Mutations in an antibody Fv designed against RsfS

The target is ribosomal silencing factor RsfS from Eubacteriaceae: MIIINPEEFVKKVEGWIEDKSGIDIQSINITELSSIANYFVIASGSSDRQVKAIADNIEHEAKLLEIFPKGIEGQREGRWILLDFYDVIIHIFHEEERGLYNLEELWKDGIVSR

The starting Fv is: VH: QVQLQESGPGLVKPSETLSLTCTVSGFSSTLQIVHWVRQAPGKGLEWLGVIHYGAGTKYNTPFTSRLTISVDTSKNQFSLKLSSVTAADTAVYYCARNDLTVLLHWGQGTLVTVSS VL: EIVLTQSPDFQSVTPKEKVTITCRASQSVYSSLHWYQQKPDQSPKLLIKHASTLESGIPSRFSGSGSGTDFTLTINSLEAEDAATYYCQQTYNGLLTFGQGTKLEIK

Modelled complex:
């Protein structure tokens, strides 16, 4: 079993998103805002197919490290995919849906400057 | 299957606080996004607000000073409180669960009448 | 705030006819517009998501089209059970809004 701390996992996830040309990548530390997780990672793709490819890549690369999600939702539609990795919650949006809840605004106190 | 059920008193006096609960069942994830929507008799749908993952809340602008949405995550029970009600707050109140972009699952709605 | 304006407000229709309801947004919502049906004394029911995707279990006589600011819900061959009020709703930004509704009645 490979155990990685959440901050290191976030950095790997950001890289895996970049590998599939994901855009507007934002990581938010929510440790002091909620008990549901330590981090959100939010990113966008320009098409349903790219959104699915980003999510598939995250799942694949995490599996190679023996890190498995608790659950994945929204994969069929490719409009908003949620990957629940316990301490790290990953949101991959179609760029048209990115502003739906404006997650950065809802959780802005967790965007620790710098 | 996901099911939502609103509950609360059907009659509330003016100037008091309207308090409702919504119980969500049949969902396997603890990451829930729940909205409240109301509909005055003979009128259209009015979005009130949302609670996102048990902590992030956003309220429709006219309600920001009177509305509180909260959750007891151990019971999957969502609450709505609307203070200082008037007859204009008489409506059917719905809770609805977001299925990642859309309001797919709706409760049956509960009528709240504001009257002396 | 994104305002959604539906047309018409009310329409009396004959079974088997093609019915078209429009929704105009005050600014682009791209394809983040959805359609709901509400029958008397019932909760709203999702019909169309993301402008044109039919929700599972919804009859194929319903279809949606459009993007940006102009959207259309079409009932290709109206059935008596389709008498209801229809709402468009946008999810492009964090302040969700509904259109004012379109009521369809059977002649």
């Amino acid at each position: 079993m490979i155990i990685i701390n959440p901050e290191e996992f976030v950095k790997k996830v950001e890289g895996w998103i970049e590998d599939k040309s994901g855009i507007d990548i934002q990581s938010i530390n929510i440790t002091e805002l909620s008990s549901i997780a330590n981090y959100f990672v939010i990113a966008s793709g320009s098409s349903d197919r790219q959104v699915k490819a980003i999510a598939d890549n995250i799942e694949h690369e995490a599996k190679l490290l023996e890190i498995f999600p608790k659950g994945i939702e929204g994969q069929r539609e490719g409009r908003w995919i949620l990957l629940d990795f316990y301490d790290v919650i990953i949101h991959i949006f179609h760029e048209e849906e990115r502003g739906l809840y404006n997650l950065e605004e809802l959780w802005k106190d967790g965007i620790v400057s710098r | 299957q996901v099911q939502l059920q609103e509950s609360g008193p059907g009659l509330v006096k003016p100037s008091e606080t309207l308090s409702l609960t919504c119980t969500v069942s049949g969902f396997s994830s603890t990451l829930q996004i729940v909205h409240w929507v109301r509909q005055a008799p003979g009128k259209g749908l009015e979005w009130l607000g949302v609670i996102h993952y048990g902590a992030g809340t956003k309220y429709n602008t006219p309600f920001t000073s009177r509305l509180t949405i909260s959750v007891d995550t151990s019971k999957n029970q969502f609450s709505l409180k609307l203070s200082s009600v008037t007859a204009a707050d008489t409506a059917v109140y719905y809770c609805a669960r977001n299925d990642l972009t859309v309001l797919l699952h709706w409760g049956q709605g509960t009528l709240v009448t504001v009257s002396s | 705030e994104i305002v959604l304006t539906q047309s018409p407000d009310f329409q009396s229709v004959t079974p088997k006819e093609k019915v078209t309801i429009t929704c105009r947004a005050s600014q682009s919502v791209y394809s983040s517009l959805h359609w709901y049906q509400q029958k008397p004394d019932q909760s709203p029911k999702l019909l169309i998501k993301h402008a044109s995707t039919l929700e599972s279990g919804i009859p194929s006589r319903f279809s949606g089209s459009g993007s940006g600011t102009d959207f259309t819900l079409t009932i290709n061959s109206l059935e008596a059970e389709d008498a209801a009020t229809y709402y468009c709703q946008q999810t492009y930004n964090g302040l969700l809004t509904f259109g004012q509704g379109t009521k369809l009645e059977i002649k």

The site on the target combines strand residues (F40, E73, W80, L82, D84, I89), helical residues (E96, E97, L106, W107) and loops carrying S34, I36, E77, R79, L100, Y101 and L103. Binder residues are marked VH or VL, and numbering runs sequentially along each chain. All structures and binding outcomes here are computational predictions, not measured results.

The first variant is VH L100V with VL K49R/H50K. The starting design has no reliable placement on the target, so the old residues have no assignable contacts. The variant ranks worse, and the start remains the current lead. Shortening a CDR-H3 side chain and changing the basic groups around CDR-L2 leaves the placement unresolved, so contacts cannot explain the drop.

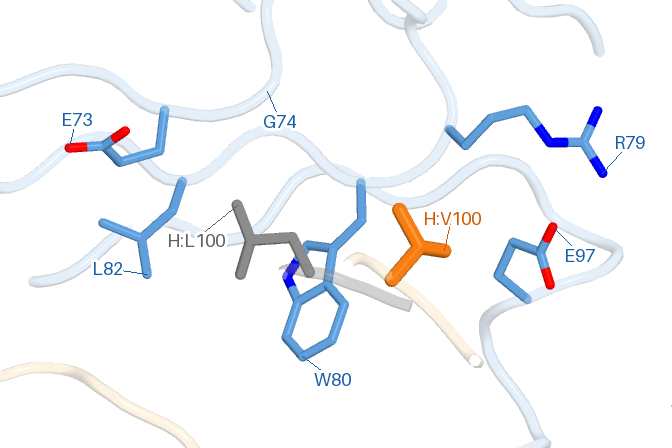
VH L100V is shown with the old side chain in gray, the new one in orange, and target residues including E73, W80 and L82 in blue. Dashes in these pictures mark polar contacts in a single prediction; some don't hold up in repeat predictions, and the text doesn't count them.

VH H52L with VL S32T changes CDR-H2 and CDR-L1, again at residues whose contacts are unknown. It comes out far ahead in the prediction and becomes the current lead. The Fv now has a defined position, with VH L52 against target Y101 and VL T32 against target E96. Leucine plausibly suits the aromatic ring better than a polar histidine, and threonine adds a methyl for packing, but their contributions cannot be separated.

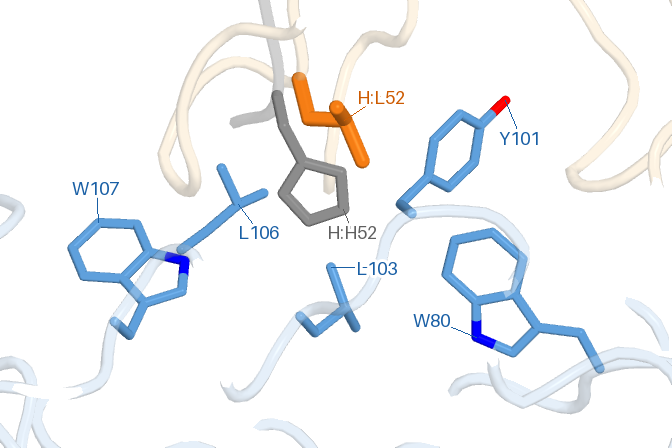
VH H52L is shown with target W80, Y101, L103, L106 and W107.

Next is VH A55I with VL G94A/L95P. VH A55 in CDR-H2 touches target W107. In CDR-L3, VL G94 makes backbone hydrogen bonds with target G99 and L100, while VL L95 has no lasting contact. The variant ranks better, and all three mutations are carried forward. VH I55 reaches target F40, L103, L106 and W107. Filling this hydrophobic patch probably outweighs the losses: the VL 94 hydrogen bonds, the packing of VH T101 on target W80 and L100, and that of VL T91 on target L100.

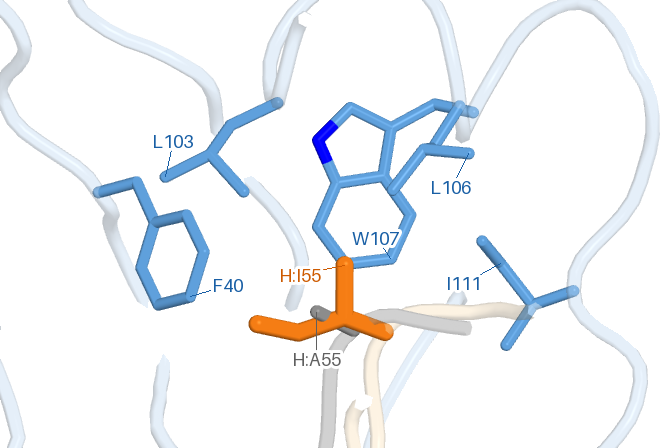
VH A55I appears among target F40, L103, L106 and W107.

VH S29G with VL Y30R/A94V alters a serine hydrogen-bonded to target E73, a tyrosine lying against target E96 and an alanine grazing target L100. It ranks about level with the current lead and is not kept. VH G29 loses the hydrogen bond, VL R30 still meets target E96, and VL V94 packs against target L100. VL S31 adds a backbone hydrogen bond to target E96, so gains and losses may cancel.

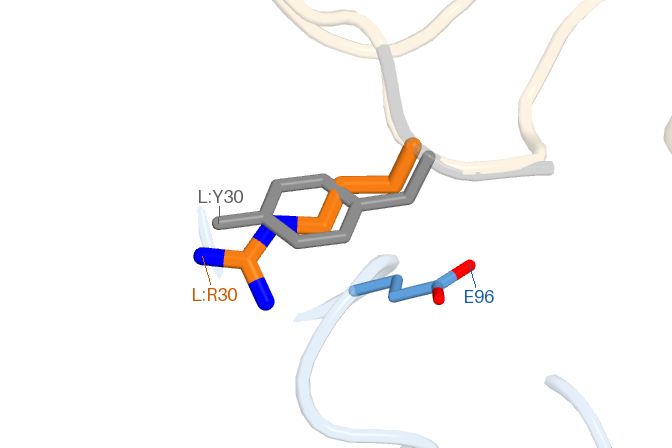
VL Y30R is drawn beside target E96.

In VH L52F with VL Y92N/A94G, the outgoing leucine rests on target Y101, the tyrosine on target E96, and the alanine lightly on target L100. The set is predicted to weaken binding greatly. VH F52 spreads over target Y101, L103 and L106, while VL N92 and VL G94 make only glancing contact. The larger ring may crowd its surroundings, or losing the tyrosine's packing may cost more than the ring adds.

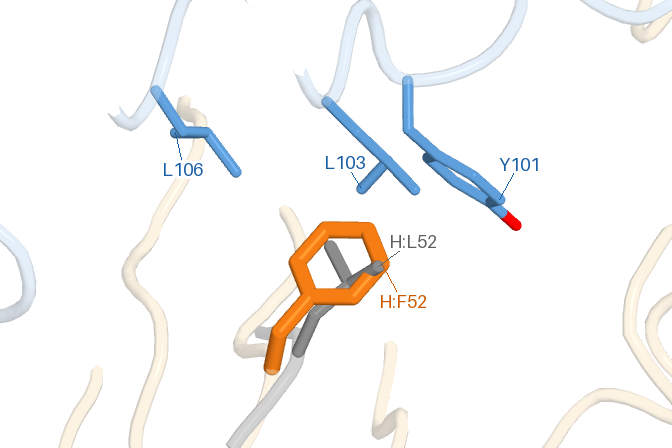
VH L52F is shown with target Y101, L103 and L106.

VH I51H/Y53S/N98I replaces an isoleucine with no stable target contact, a tyrosine brushing target S35, I36 and S113, and a CDR-H3 asparagine hydrogen-bonded to target Y101. It scores below the current lead. VH I98 packs against target Y101 but has no polar group to keep the bond, a likely cost. VH H51 and VH S53 offer the target little, while VH I55 loses target L106 and VL S31 its bond to target R79.

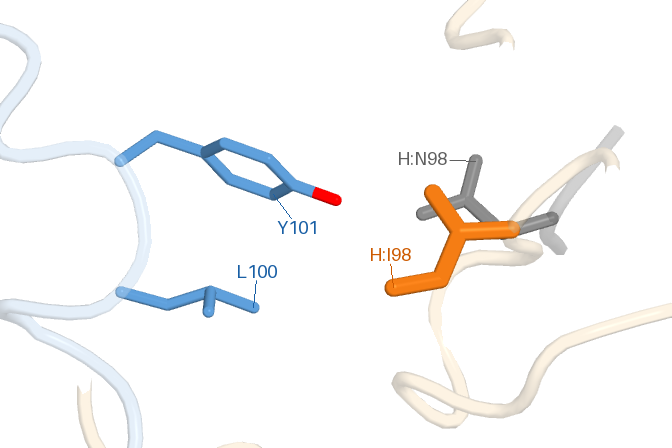
VH N98I is drawn with target L100 and Y101.

VH L52F/I55A with VL T91I changes the leucine on target Y101, the isoleucine in the hydrophobic patch and a threonine skimming target E97 and L100. It comes out far behind in the prediction. VH A55 retains only target W107, VH F52 shifts to target W80 and L103, and VL I91 stays peripheral. VH T30 also loses contacts with target E73, L82 and D84. An underfilled patch and a displaced CDR-H1 are plausible causes.

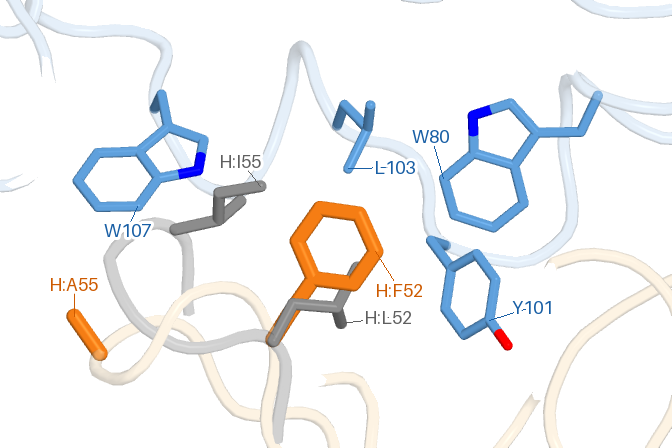
VH L52F/I55A is shown near target W80, Y101, L103 and W107, with the old binder overlaid on the new pose.

VH L31W with VL T32I/N93M acts on a CDR-H1 leucine lying on target W80 and L82, a threonine against target E96 and an asparagine just reaching target G99 and L100. The variant ranks worse. VH W31 contacts target I36, L82 and I89 and hydrogen-bonds to target D84, VL I32 adds target E97, and VL M93 remains marginal. However, VH T30 loses its hydrogen bonds to target E73 and its packing on target L82, suggesting that the indole fits at its neighbor's expense.

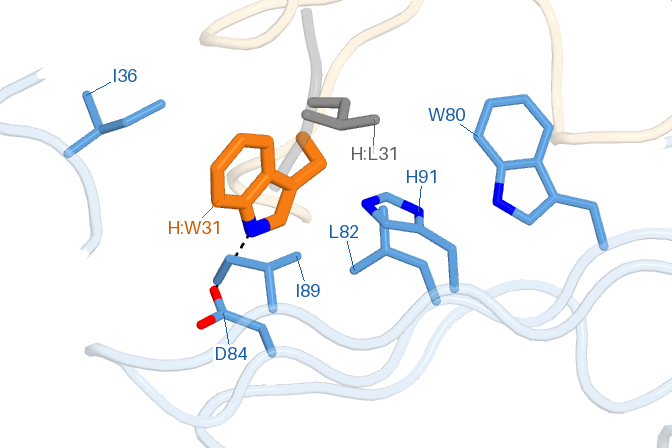
VH L31W appears with target I36, W80, L82, D84 and I89.

For VH Y53F/G54Y with VL L96F, the starting contacts are light ones from the tyrosine around target I36, a backbone hydrogen bond from the glycine to target S34, and leucine packing on target L100. It scores far below the current lead. VH F53 has no persistent contact, VH Y54 trades the hydrogen bond for packing on target I36, and VL F96 adds target Y101. VH I55 loses target L106, so the bulk next to it may distort CDR-H2.

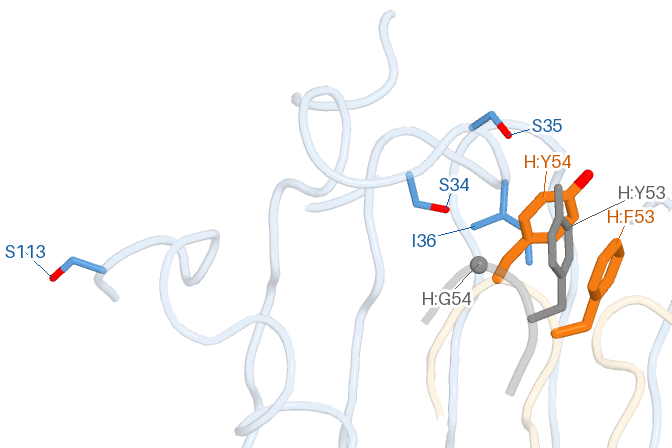
VH Y53F/G54Y is shown with target S34, S35, I36 and S113.

VH Y53K/K58I/N98D changes that same peripheral tyrosine, a lysine lying on target Y101 and L106, and the asparagine bonded to target Y101. It is predicted to strengthen binding and becomes the current lead. VH D98 both hydrogen-bonds to and packs against target Y101, VH I58 touches the same residue, and VH K53 only grazes target I36. A carboxylate is a good acceptor for a tyrosine hydroxyl and isoleucine suits the ring, which may explain the joint gain.

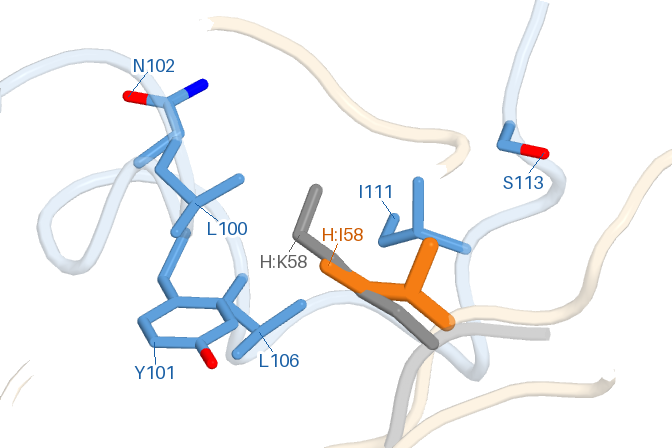
VH K58I is drawn with target L100, Y101, N102 and L106.

VH G54R with VL S31T replaces the glycine bonded to target S34 and a serine hydrogen-bonded to target R79 and E96. The pair comes out behind in the prediction. Those bonds all persist, VH R54 adds packing on target I36, and VL T31 adds a backbone bond to target E96. The contacts do not explain the result, though the loop may prefer glycine's backbone freedom.

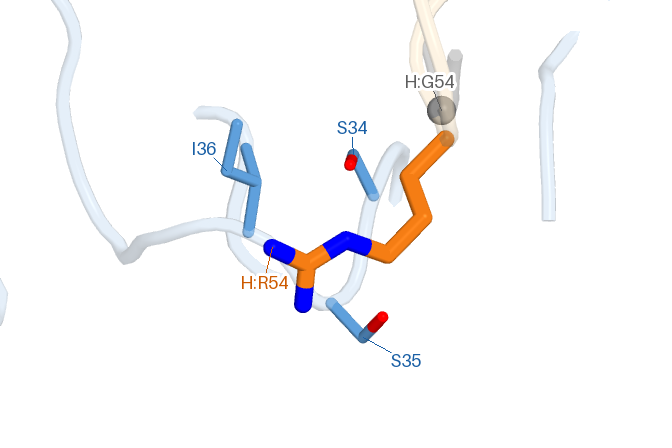
VH G54R is shown beside target S34, S35 and I36.

In VH S29Y/L31A with VL Y30S, the old serine bonds to target E73, the leucine covers target W80 and L82, and the tyrosine meets target E96. The variant ranks far worse. VH Y29 packs without the hydrogen bond, VH A31 hardly reaches the strands, and VH T30 loses its bond to target D84 and its contact with target I89. This looser CDR-H1 probably outweighs a new hydrogen bond from VL S30 to target E96 and a salt bridge from VH R97 to target E73.

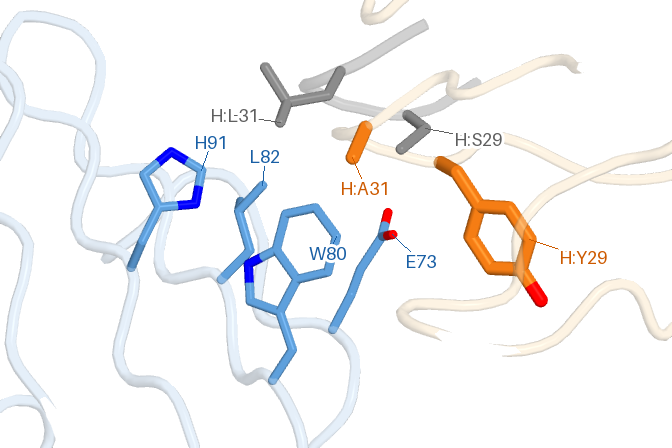
VH S29Y/L31A appears with target E73, W80, L82 and H91.

VH I55L/D98W/T101Y spans CDR-H2 and CDR-H3. In the current lead, VH I55 touches target I36, F40, L106 and W107, VH D98 bonds to target Y101, and VH T101 lies on target W80 and L100 while bonding to target E97. The mutations are predicted to weaken binding sharply, and the Fv can no longer be placed reliably. Two large aromatics may overfill the space around CDR-H3, but there are no contacts to check this against.

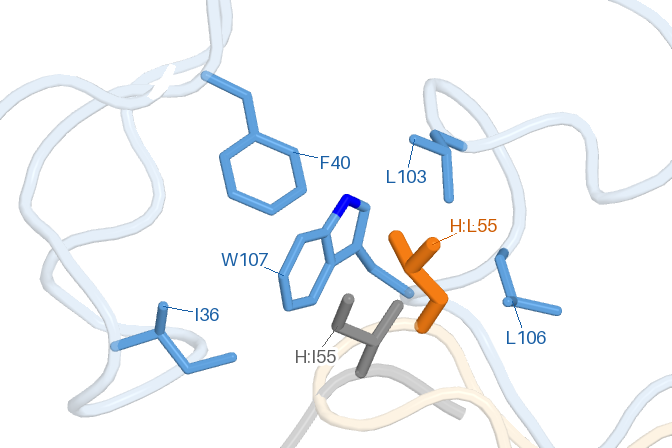
VH I55L is shown near target I36, F40, L106 and W107, with the variant overlaid on the earlier design's pose.

VH I55W with VL A94D swaps the isoleucine in the hydrophobic patch and the alanine at the edge of target L100. It scores far below the current lead. VH W55 contacts target F40, H91, L103 and W107, giving up target I36 and L106, while VL D94 only brushes target Y101 and N102. The indole may fit the patch poorly, and the aspartate brings a charge with no evident partner.

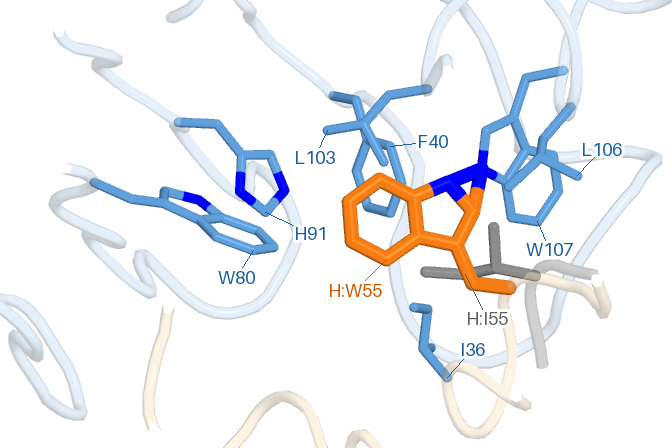
VH I55W is drawn among target I36, F40, H91, L103, L106 and W107.

VH L52F/I55A with VL P95L alters the residues on target Y101 and the hydrophobic patch, plus a proline with no sustained target contact. This variant comes out far behind in the prediction. VH F52 touches target Y101 and L106, but neither VH A55 nor VL L95 holds a contact, and VH G54 loses its bond to target S34. Alanine again seems too short to anchor CDR-H2, though the phenylalanine may share the blame.

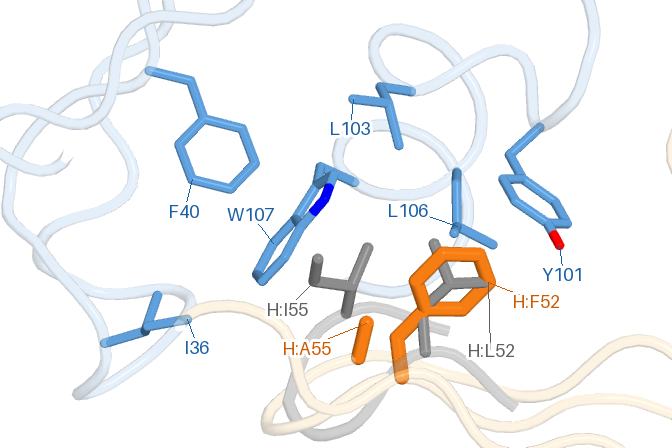
VH L52F/I55A is shown with target F40, Y101, L106 and W107.

VH I33T with VL S31P/A94L replaces an isoleucine touching target W80 and Y101, the serine bonded to target R79 and E96, and the alanine near target L100. It ranks far worse. VL L94 packs against target L100 and Y101, but VH T33 and VL P31 retain only faint contact, and VH D98 and VL Y30 lose packing. Proline lacks serine's hydrogen-bond donors and threonine offers the aromatic rings less nonpolar surface, so both may contribute.

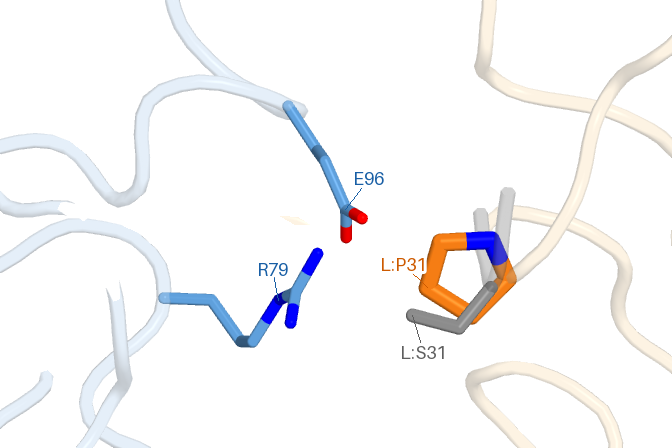
VL S31P is drawn with target R79 and E96.

VH I55W/T101K changes the isoleucine in the hydrophobic patch and the threonine that contacts target W80, E97 and L100. The pair is predicted to weaken binding. VH W55 touches target I30, F40, L103, L106 and W107, VH K101 lies along target W80, L100 and Y101, and both hydrogen-bond to the target backbone. Meanwhile VH I33 loses target W80, and VL S31 its bonds to target R79 and E96. The larger side chains may push these other contacts apart.

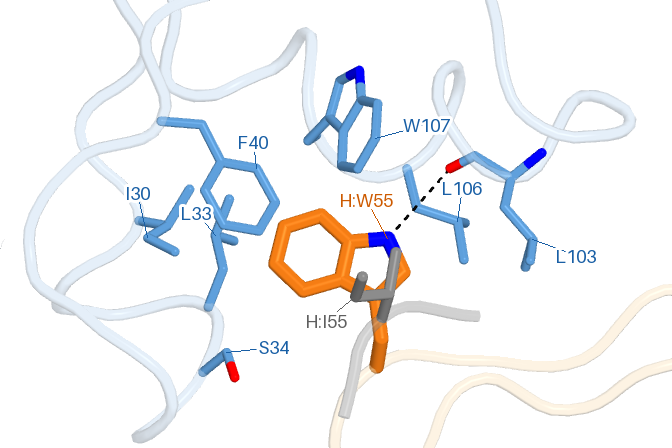
VH I55W appears with target I30, F40, L103, L106 and W107.

The best design overall carries VH H52L/Y53K/A55I/K58I/N98D and VL S32T/G94A/L95P. It ranks far better than the start and has a confidently predicted interface.

Its sequence is: VH: QVQLQESGPGLVKPSETLSLTCTVSGFSSTLQIVHWVRQAPGKGLEWLGVILKGIGTIYNTPFTSRLTISVDTSKNQFSLKLSSVTAADTAVYYCARDDLTVLLHWGQGTLVTVSS VL: EIVLTQSPDFQSVTPKEKVTITCRASQSVYSTLHWYQQKPDQSPKLLIKHASTLESGIPSRFSGSGSGTDFTLTINSLEAEDAATYYCQQTYNAPLTFGQGTKLEIK

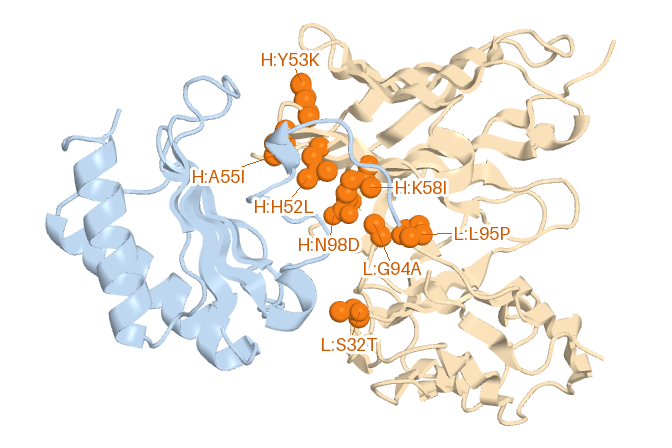
The whole final complex is shown with the target in pale blue, the binder in pale orange and the side chains that differ from the start as orange spheres.

The predictions favor a binder that surrounds target Y101, with aliphatic side chains (VH I33, V50, L52 and I58) against it and hydrogen-bond partners at VH H35 and D98. They also favor a medium-sized, branched hydrophobe at VH 55 for the patch of target I36, F40, L106 and W107, with glycine beside it at VH 54. Over the strands, VH L31, L100 and T101 cover target W80, while the small hydroxyl residues VH S29 and T30 supply hydrogen bonds in the area of target E73 and D84. The light chain serves the charged edge: VL S31 bonds to target R79 and E96, VL Y30 and T32 lie against target E96, and VL K49 pairs with target E77.

The predictions disfavor variants with phenylalanine at VH 52, alanine or tryptophan at VH 31 or VH 55, bulky residues at VH 54 or VH 101, a hydrophobe at VH 98, or proline at VL 31. Each of these comes with other mutations, so its individual cost is an inference. Across this site, the modelled interface tends to fare better with moderate side chains that preserve neighboring contacts than with larger ones that simply touch more of the target.